How does a small protein grip a surface where greasy and aromatic side chains lie beside charged ones? It must shield the nonpolar groups from water without stranding the polar ones. The bacterial ribosomal silencing factor RsfS poses this problem, here to a helical minibinder of 93 residues. All complexes described are models, and every binding outcome is a prediction drawn from them.

Target sequence: MTSDELVKKIADLALDKKAKQITILNLKEIIDYADYFILMTGESSLQIKAISDHIEDELAKQGIKAYSKEGYDYLRWVLLDYVDVVVHIFNHETREFYGIERLYADAKMELITEEEL

Starting binder: MKVSKETFDNFVRAAQEALAMIPEVAEEKGLDLDEIDLDYLDSLVMKKMEEKLGYKPDMSAKDFMEDFVELVFYSGDGYEAIEEAVEEVKEEQ

Predicted starting complex, target first:
Amino acid sequence: MTSDELVKKIADLALDKKAKQITILNLKEIIDYADYFILMTGESSLQIKAISDHIEDELAKQGIKAYSKEGYDYLRWVLLDYVDVVVHIFNHETREFYGIERLYADAKMELITEEEL
Amino acid sequence: MKVSKETFDNFVRAAQEALAMIPEVAEEKGLDLDEIDLDYLDSLVMKKMEEKLGYKPDMSAKDFMEDFVELVFYSGDGYEAIEEAVEEVKEEQ
Repeated sequence: MTSDELVKKIADLALDKKAKQITILNLKEIIDYADYFILMTGESSLQIKAISDHIEDELAKQGIKAYSKEGYDYLRWVLLDYVDVVVHIFNHETREFYGIERLYADAKMELITEEEL
Repeated sequence: MKVSKETFDNFVRAAQEALAMIPEVAEEKGLDLDEIDLDYLDSLVMKKMEEKLGYKPDMSAKDFMEDFVELVFYSGDGYEAIEEAVEEVKEEQ
């Protein structure tokens, strides 16, 4: 699975669990250690856990395992490192303070939204 | 300026340590985690850390990453920010 396909799959899995503010940062011309960061917000610790578990469980069915997982014990910033794609699952306040978007402001940004009715 | 993998990894490690320290320090100082507003405590810690940094985190990507690592791992100011926030919550009890 290419990094382009993987990041879109992860976005779909995040939407399955109602993740908010799903944001893809395209880093291909910015850094050399990842192609994409995908950021998202959970509204509670339980939702952050559900999003994280769903992404991992569904990707594992396709034989795709994270290189590393961090922050899962505290559920305020969970990081799933798929090498070419790095997943960041935050609560609202932690996302604003650490500001990954601001740290990589040169990246092209794509916002993933649910279709409006 | 590119952010190196080492700089980013150190920043993530410092952030994860700071997030882990908050409930630990709160319990050490006698707060019952079931009776306090942990989201409020987190927000207050973030404000105290901003005060120790002397600037808002939105100024420069590389400066903030390296300064935050120093704050948490080397200067002791990160731990002090957490202690000050916890004491403020205790006084509000």

Every replacement is made in the binder. Each mutant is built from, and compared with, the current lead, which at first is the starting design.

The first mutant combines P23E in helix 1 with D39N in helix 2, and predicted affinity decreases. The proline only grazed target R76, whereas the glutamate forms a salt bridge with it and rests against target Y74. Binder N39 gains contact with target E93. These additions do not explain the decline, and neither replacement is kept.

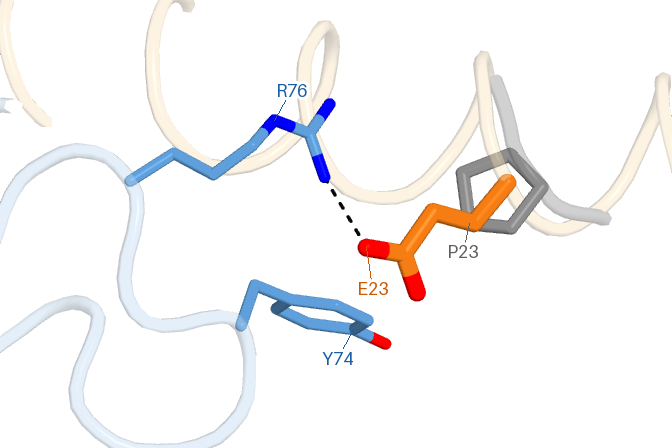
P23E beside target Y74 and R76, with the old side chain in gray, the new one in orange and target residues in blue. The close-ups each come from a single predicted structure, whose polar contacts are dashed; the discussion ignores those that don't recur across predictions.

With A15H, D42N and F68L, predicted affinity is far lower. Originally, binder A15 sits against target W77 and Y98, D42 pairs with target R76, and F68 lies on target F97 and Y98. The mutant has no reliable modeled placement, so crowding at 15, lost charge at 42 and a missing ring at 68 are only possible causes.

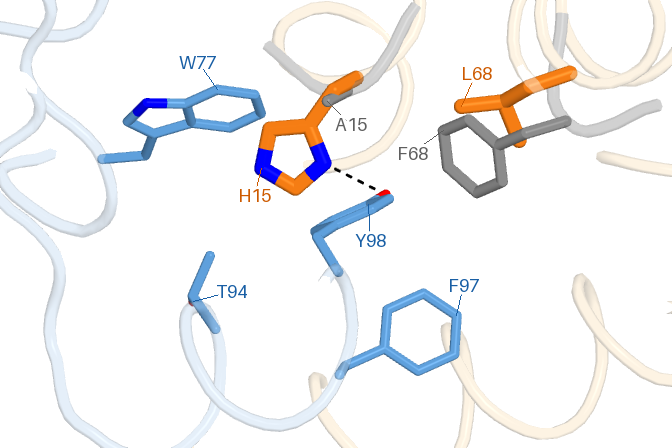
A15H and F68L with target W77, T94, F97 and Y98.

The combination F11L, L38E and F68Y ranks about the same. Leucine at 11 loosens the packing on target Y98 and L103, while glutamate at 38 makes a new salt bridge to target R76. In helix 3, tyrosine at 68 preserves the ring contacts and adds a hydrogen bond to target Y98. Gains and losses may cancel, and the starting design stays.

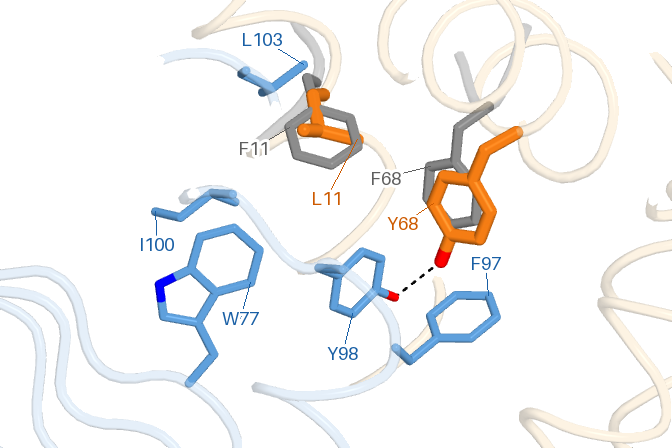
F68Y and F11L among target W77, F97, Y98, I100 and L103.

A mutant carrying F8A, A15V and M65F underperforms badly in silico. Alanine at 8 gives up the contact with target F37, valine at 15 puts more bulk against target W77 and Y98, and phenylalanine at 65 trades target Y104 for R102. The whole binder shifts, losing backbone hydrogen bonds to target Y33 and R76, which suggests that the new shapes do not fit the original seat.

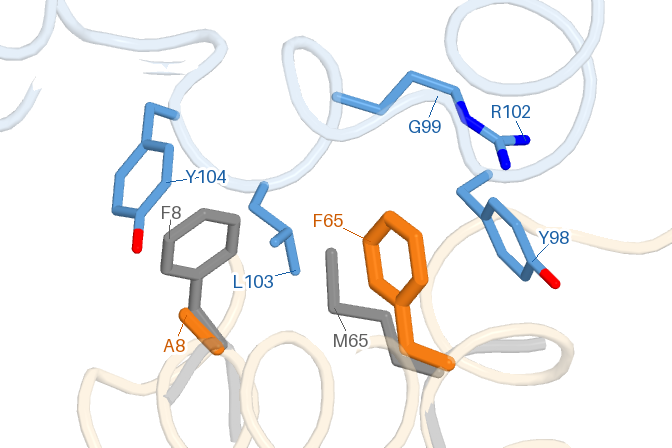
F8A and M65F near target Y98, R102, L103 and Y104, with the old binder superimposed on the new pose.

Pairing P57L, in a loop, with F68G lowers predicted affinity sharply. Both original residues touched target F97, and F68 also covered target Y98; neither successor makes a lasting contact. Glycine probably leaves these rings exposed, and its flexibility may also weaken helix 3.

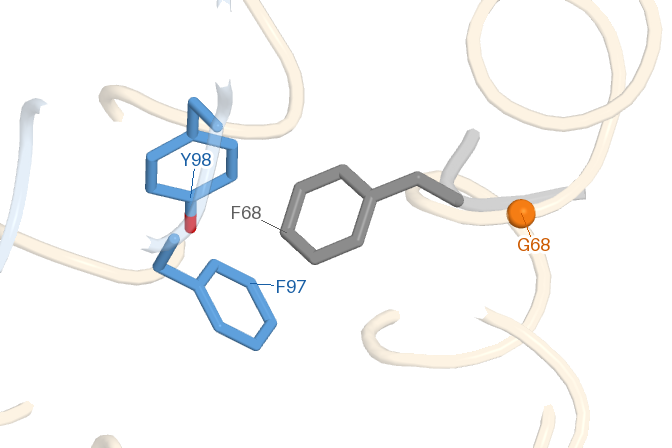
F68G beside target F97 and Y98.

Next come L19F, M46F and F68Y, and predicted affinity increases. The leucine at 19 engaged only target R76. Phenylalanine loses a backbone hydrogen bond there but reaches target Y74, W77, T94 and Y98 as well. The ring at 46 adds target Y98 to the methionine's contacts with E93, T94 and F97, and binder Y68 again hydrogen-bonds to target Y98. Broad, flat side chains appear to suit this aromatic patch, though the credit cannot be divided. All three replacements enter the current lead.

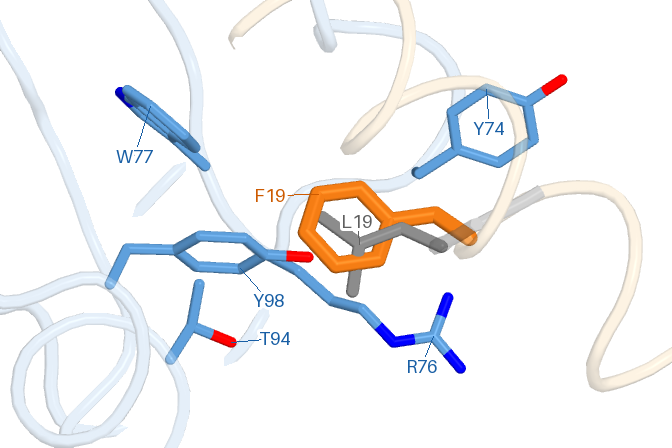
L19F among target Y74, R76, W77, T94 and Y98.

Introducing K5V, E50I and M65F gives a mutant that ranks far worse. Positions 5 and 50 still touch target Y33 and F97, respectively, but position 65 loses target Y104. Binder F8 also leaves Y104, and binder F11 leaves target L103. A rigid ring may disturb a corner to which flexible methionine can adapt.

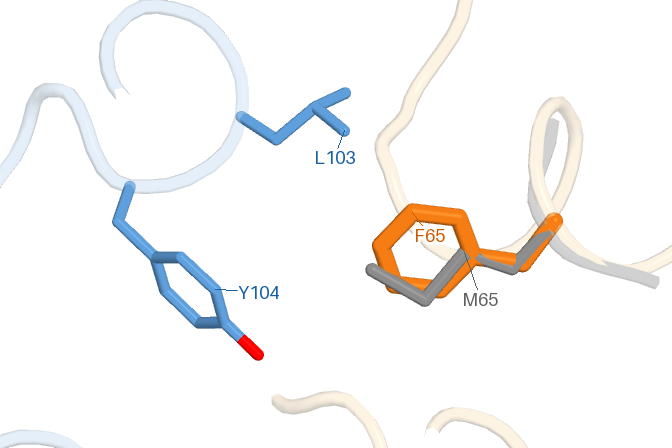
M65F next to target L103 and Y104.

Predicted affinity is lower with V3A, F46L and F64M. The hydrogen bond from position 3 to target Y33 survives, as it uses the binder's backbone, and position 64 still meets target L103. The conspicuous change is at 46, where leucine retains target F97 but not E93, T94 or Y98. It seems too small to span this stretch of target helix.

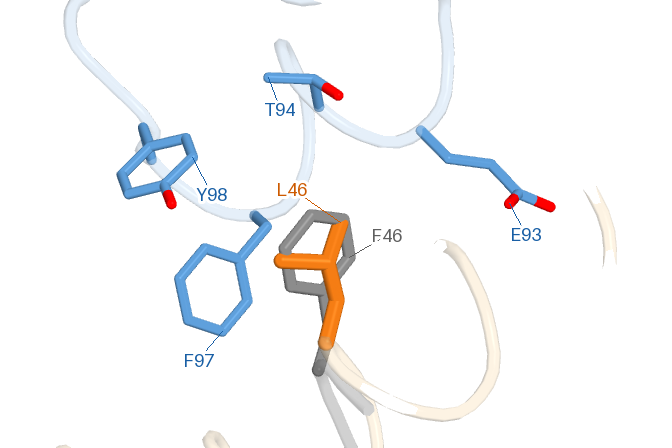
F46L with target E93, T94, F97 and Y98.

The mutant with S4D and F46Y outperforms the current lead in silico. Loop position 4 only brushes target Y33, before and after. Tyrosine at 46 keeps the phenylalanine's packing and adds a hydrogen bond to target T94. That hydroxyl is the more visible explanation, although the aspartate may contribute. Both replacements are carried forward.

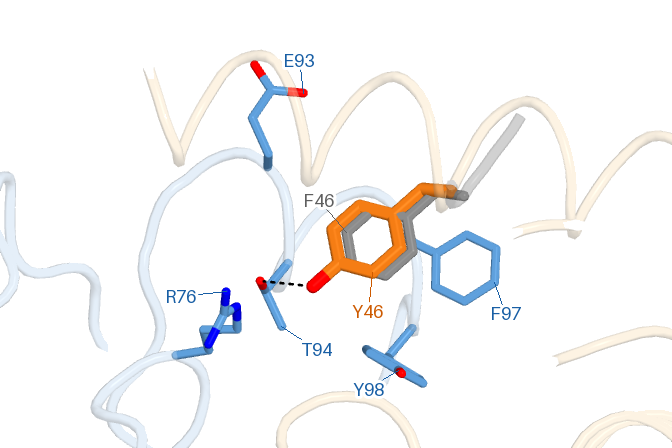
F46Y near target R76, E93, T94, F97 and Y98.

Reverting with Y46F while adding E50K leaves predicted affinity essentially unchanged. The hydrogen bond to target T94 disappears, but lysine at 50 lies against target F97, which glutamate scarcely reached in the current lead. Binder Y55 also engages target R102. Either these gains offset the loss or the hydroxyl matters little, and the mutant is not adopted.

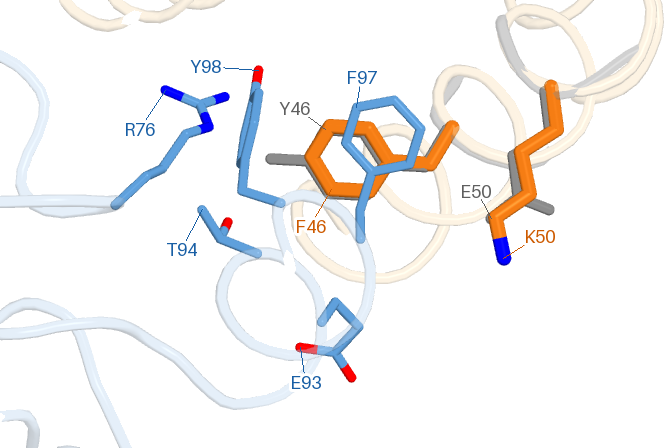
Y46F and E50K alongside target R76, E93, T94, F97 and Y98.

When P23E accompanies E50K, predicted affinity is higher. Glutamate at 23 gains packing on target Y74 and a salt bridge to R76, where proline had no stable contact. Lysine at 50 settles on target F97, presumably through its hydrocarbon stem. This becomes the current lead. P23E made the same contacts in the first mutant, which ranked worse, so its value seems to depend on the surrounding sequence.

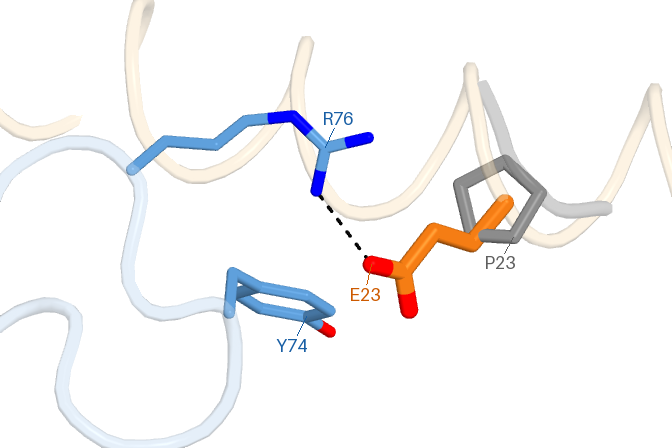
P23E with target Y74 and R76.

F19A together with Y46N brings a large decrease in predicted affinity. Alanine at 19 retains only target Y74. Asparagine at 46 touches target F97 and hydrogen-bonds to E93, but abandons T94 and Y98. A new polar bond apparently cannot make up for removing both rings.

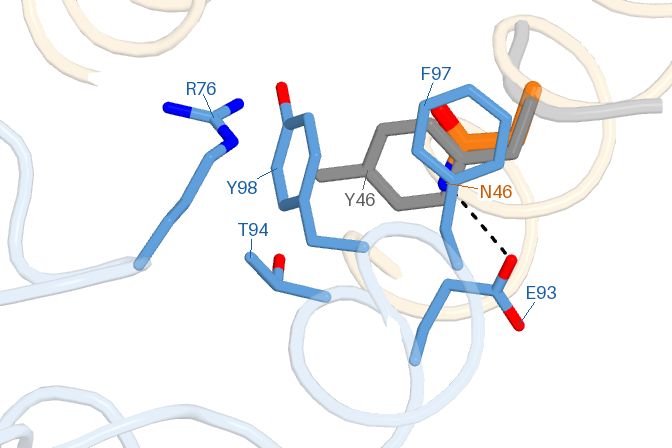
Y46N near target R76, E93, T94, F97 and Y98.

The pair A18V and D42N ranks worse. Position 18 remains at the fringe of target Y98. At 42 in helix 2, the salt bridge to target R76 gives way to hydrogen bonds with R76 and E93. The arginine probably prefers a charged partner, even when a neutral one makes additional contacts.

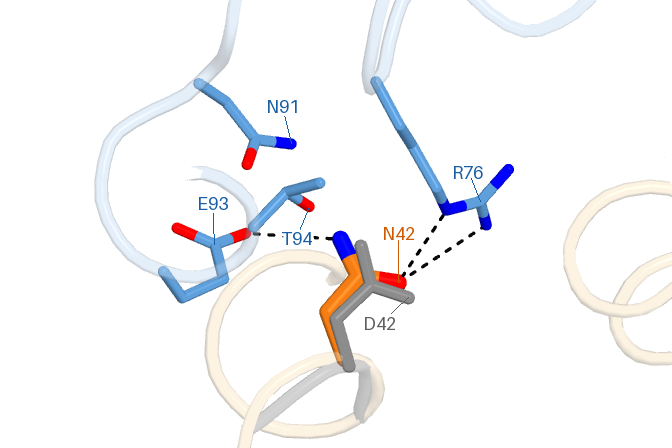
D42N among target R76, N91, E93 and T94.

With F11I and A20S, predicted affinity holds roughly steady. Isoleucine at 11 keeps target W77 but loses Y98 and L103, while serine at 20 adds a hydrogen bond to target Y74. Binder V3 picks up contact with target L103 and Y104, perhaps compensating. The current lead stands.

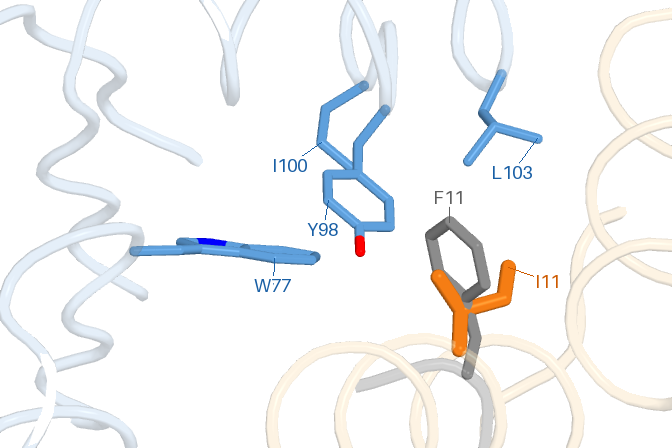
F11I with target W77, Y98, I100 and L103.

Two leucines, Q16L and F19L, make a mutant that underperforms in silico. Position 16 exchanges its hydrogen bond to the backbone of target W77 for contact with target E70, a poor chemical match for leucine. Position 19 regains its backbone bond to target R76 but no longer reaches the aromatic patch. Either loss could account for the result.

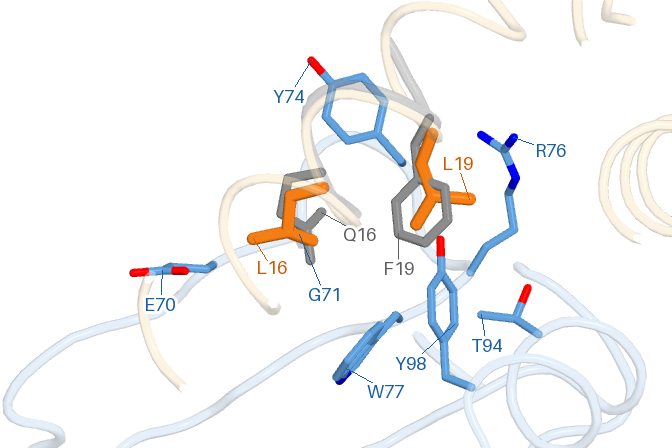
F19L and Q16L near target E70, G71, Y74, R76, W77, T94 and Y98.

Combining A15P, Y55R and M65I makes predicted affinity much lower. Proline at 15 still touches target W77 and Y98, but lacks the backbone NH that helix 1 needs. Arginine at 55 puts positive charge beside target R102, where tyrosine offered packing and a hydrogen bond. Isoleucine at 65 loses target Y104. Each is a plausible liability.

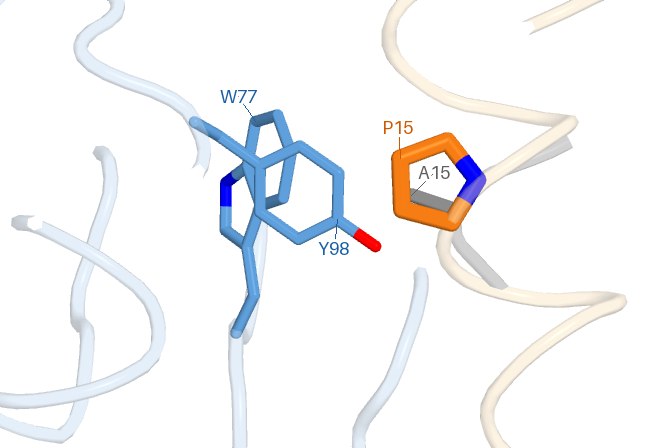
A15P against target W77 and Y98.

For K5G, D42A and Y55E, predicted affinity decreases. Glycine at 5 nearly loses target Y33, and alanine at 42 cannot form the salt bridge to target R76. Glutamate at 55 fails to hold target R102 despite its opposite charge, a reminder that ion pairs also require suitable geometry.

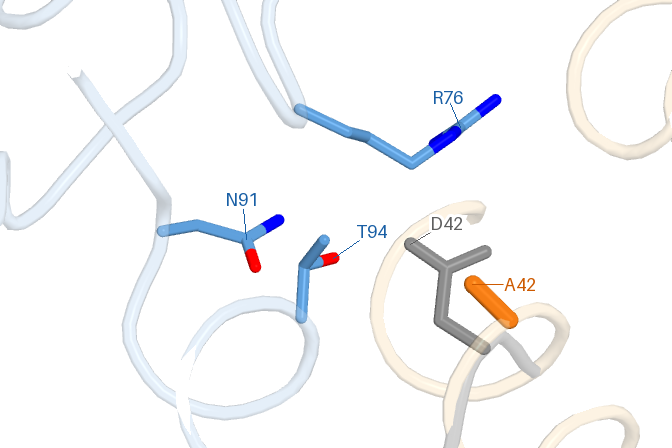
D42A near target R76, N91 and T94.

The mutant bearing F8W, V12G and Y68A ranks worse. Tryptophan at 8 loses target L79 but gains Y33, W77 and I100. Meanwhile, glycine at 12 vacates target W77 and L79, and alanine at 68 releases target F97 and Y98. These truncations probably outweigh any benefit of the larger ring, whose own effect is unresolved.

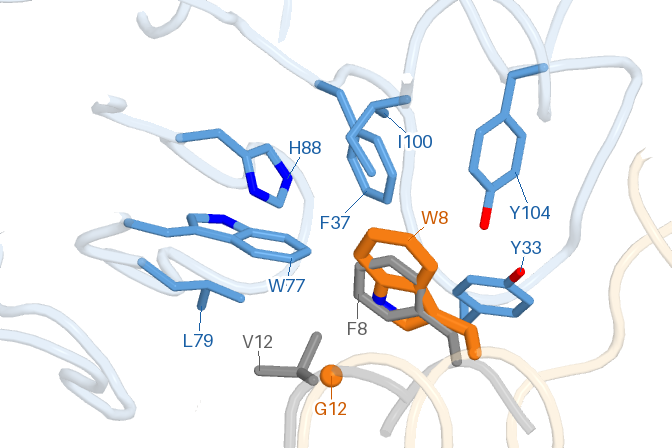
F8W and V12G among target Y33, F37, W77, L79, H88, I100 and Y104.

F11Y with K50E produces no appreciable change in predicted affinity. Tyrosine at 11 retains the phenylalanine's contacts and adds a hydrogen bond to the backbone of target Y98. Glutamate at 50 touches target F97 as lysine did. The extra bond brings no net advantage in this pairing, and neither replacement is kept.

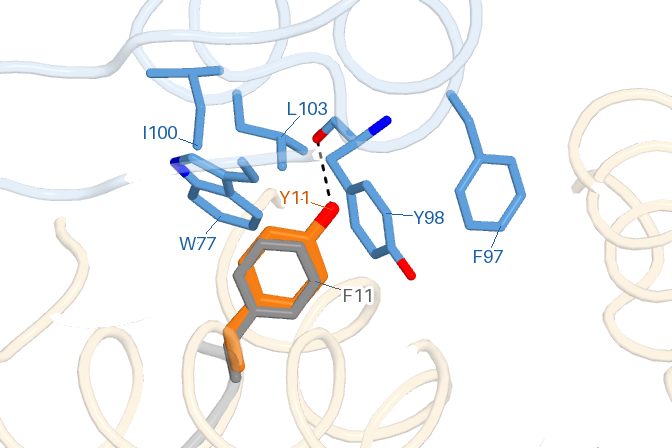
F11Y beside target W77, F97, Y98, I100 and L103.

The best design overall is therefore the lead established by P23E and E50K. It differs from the start by S4D, L19F, P23E, M46Y, E50K and F68Y, ranks far better, and has a confidently modeled interface.

Final binder: MKVDKETFDNFVRAAQEAFAMIEEVAEEKGLDLDEIDLDYLDSLVYKKMKEKLGYKPDMSAKDFMEDYVELVFYSGDGYEAIEEAVEEVKEEQ

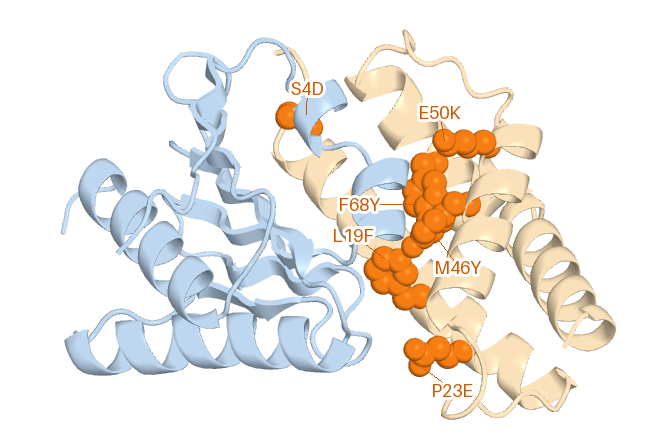
The final complex, with the target in pale blue, the binder in pale orange and side chains that differ from the start as orange spheres.

For this target, the predictions favor aromatic side chains at binder positions 19, 46 and 68, gathered around target Y98 and extending to W77 and F97. Phenylalanine serves at 19, and tyrosines at 46 and 68 add hydrogen bonds, though their hydroxyls are less clearly important than their rings. Binder F8 and V12 cover the neighboring target strands, while Q16 bonds to the backbone of target W77. Small alanine at 15 and flexible methionine at 65 appear worth preserving: every mutant altering either ranks far worse, albeit always with other replacements present.

At the polar edge, the models favor acidic partners for target R76, with aspartate at binder position 42 and, in the improved sequence, glutamate at 23. Tyrosine at 55 suits target R102. Binder positions 11 and 50 appear more tolerant, accepting several hydrophobic or aromatic residues and either charge, respectively. The predictions argue against shrinking the central rings, crowding position 15, placing glycine or proline in the contacting parts of the helices, neutralizing position 42, or setting a positive charge beside target R102.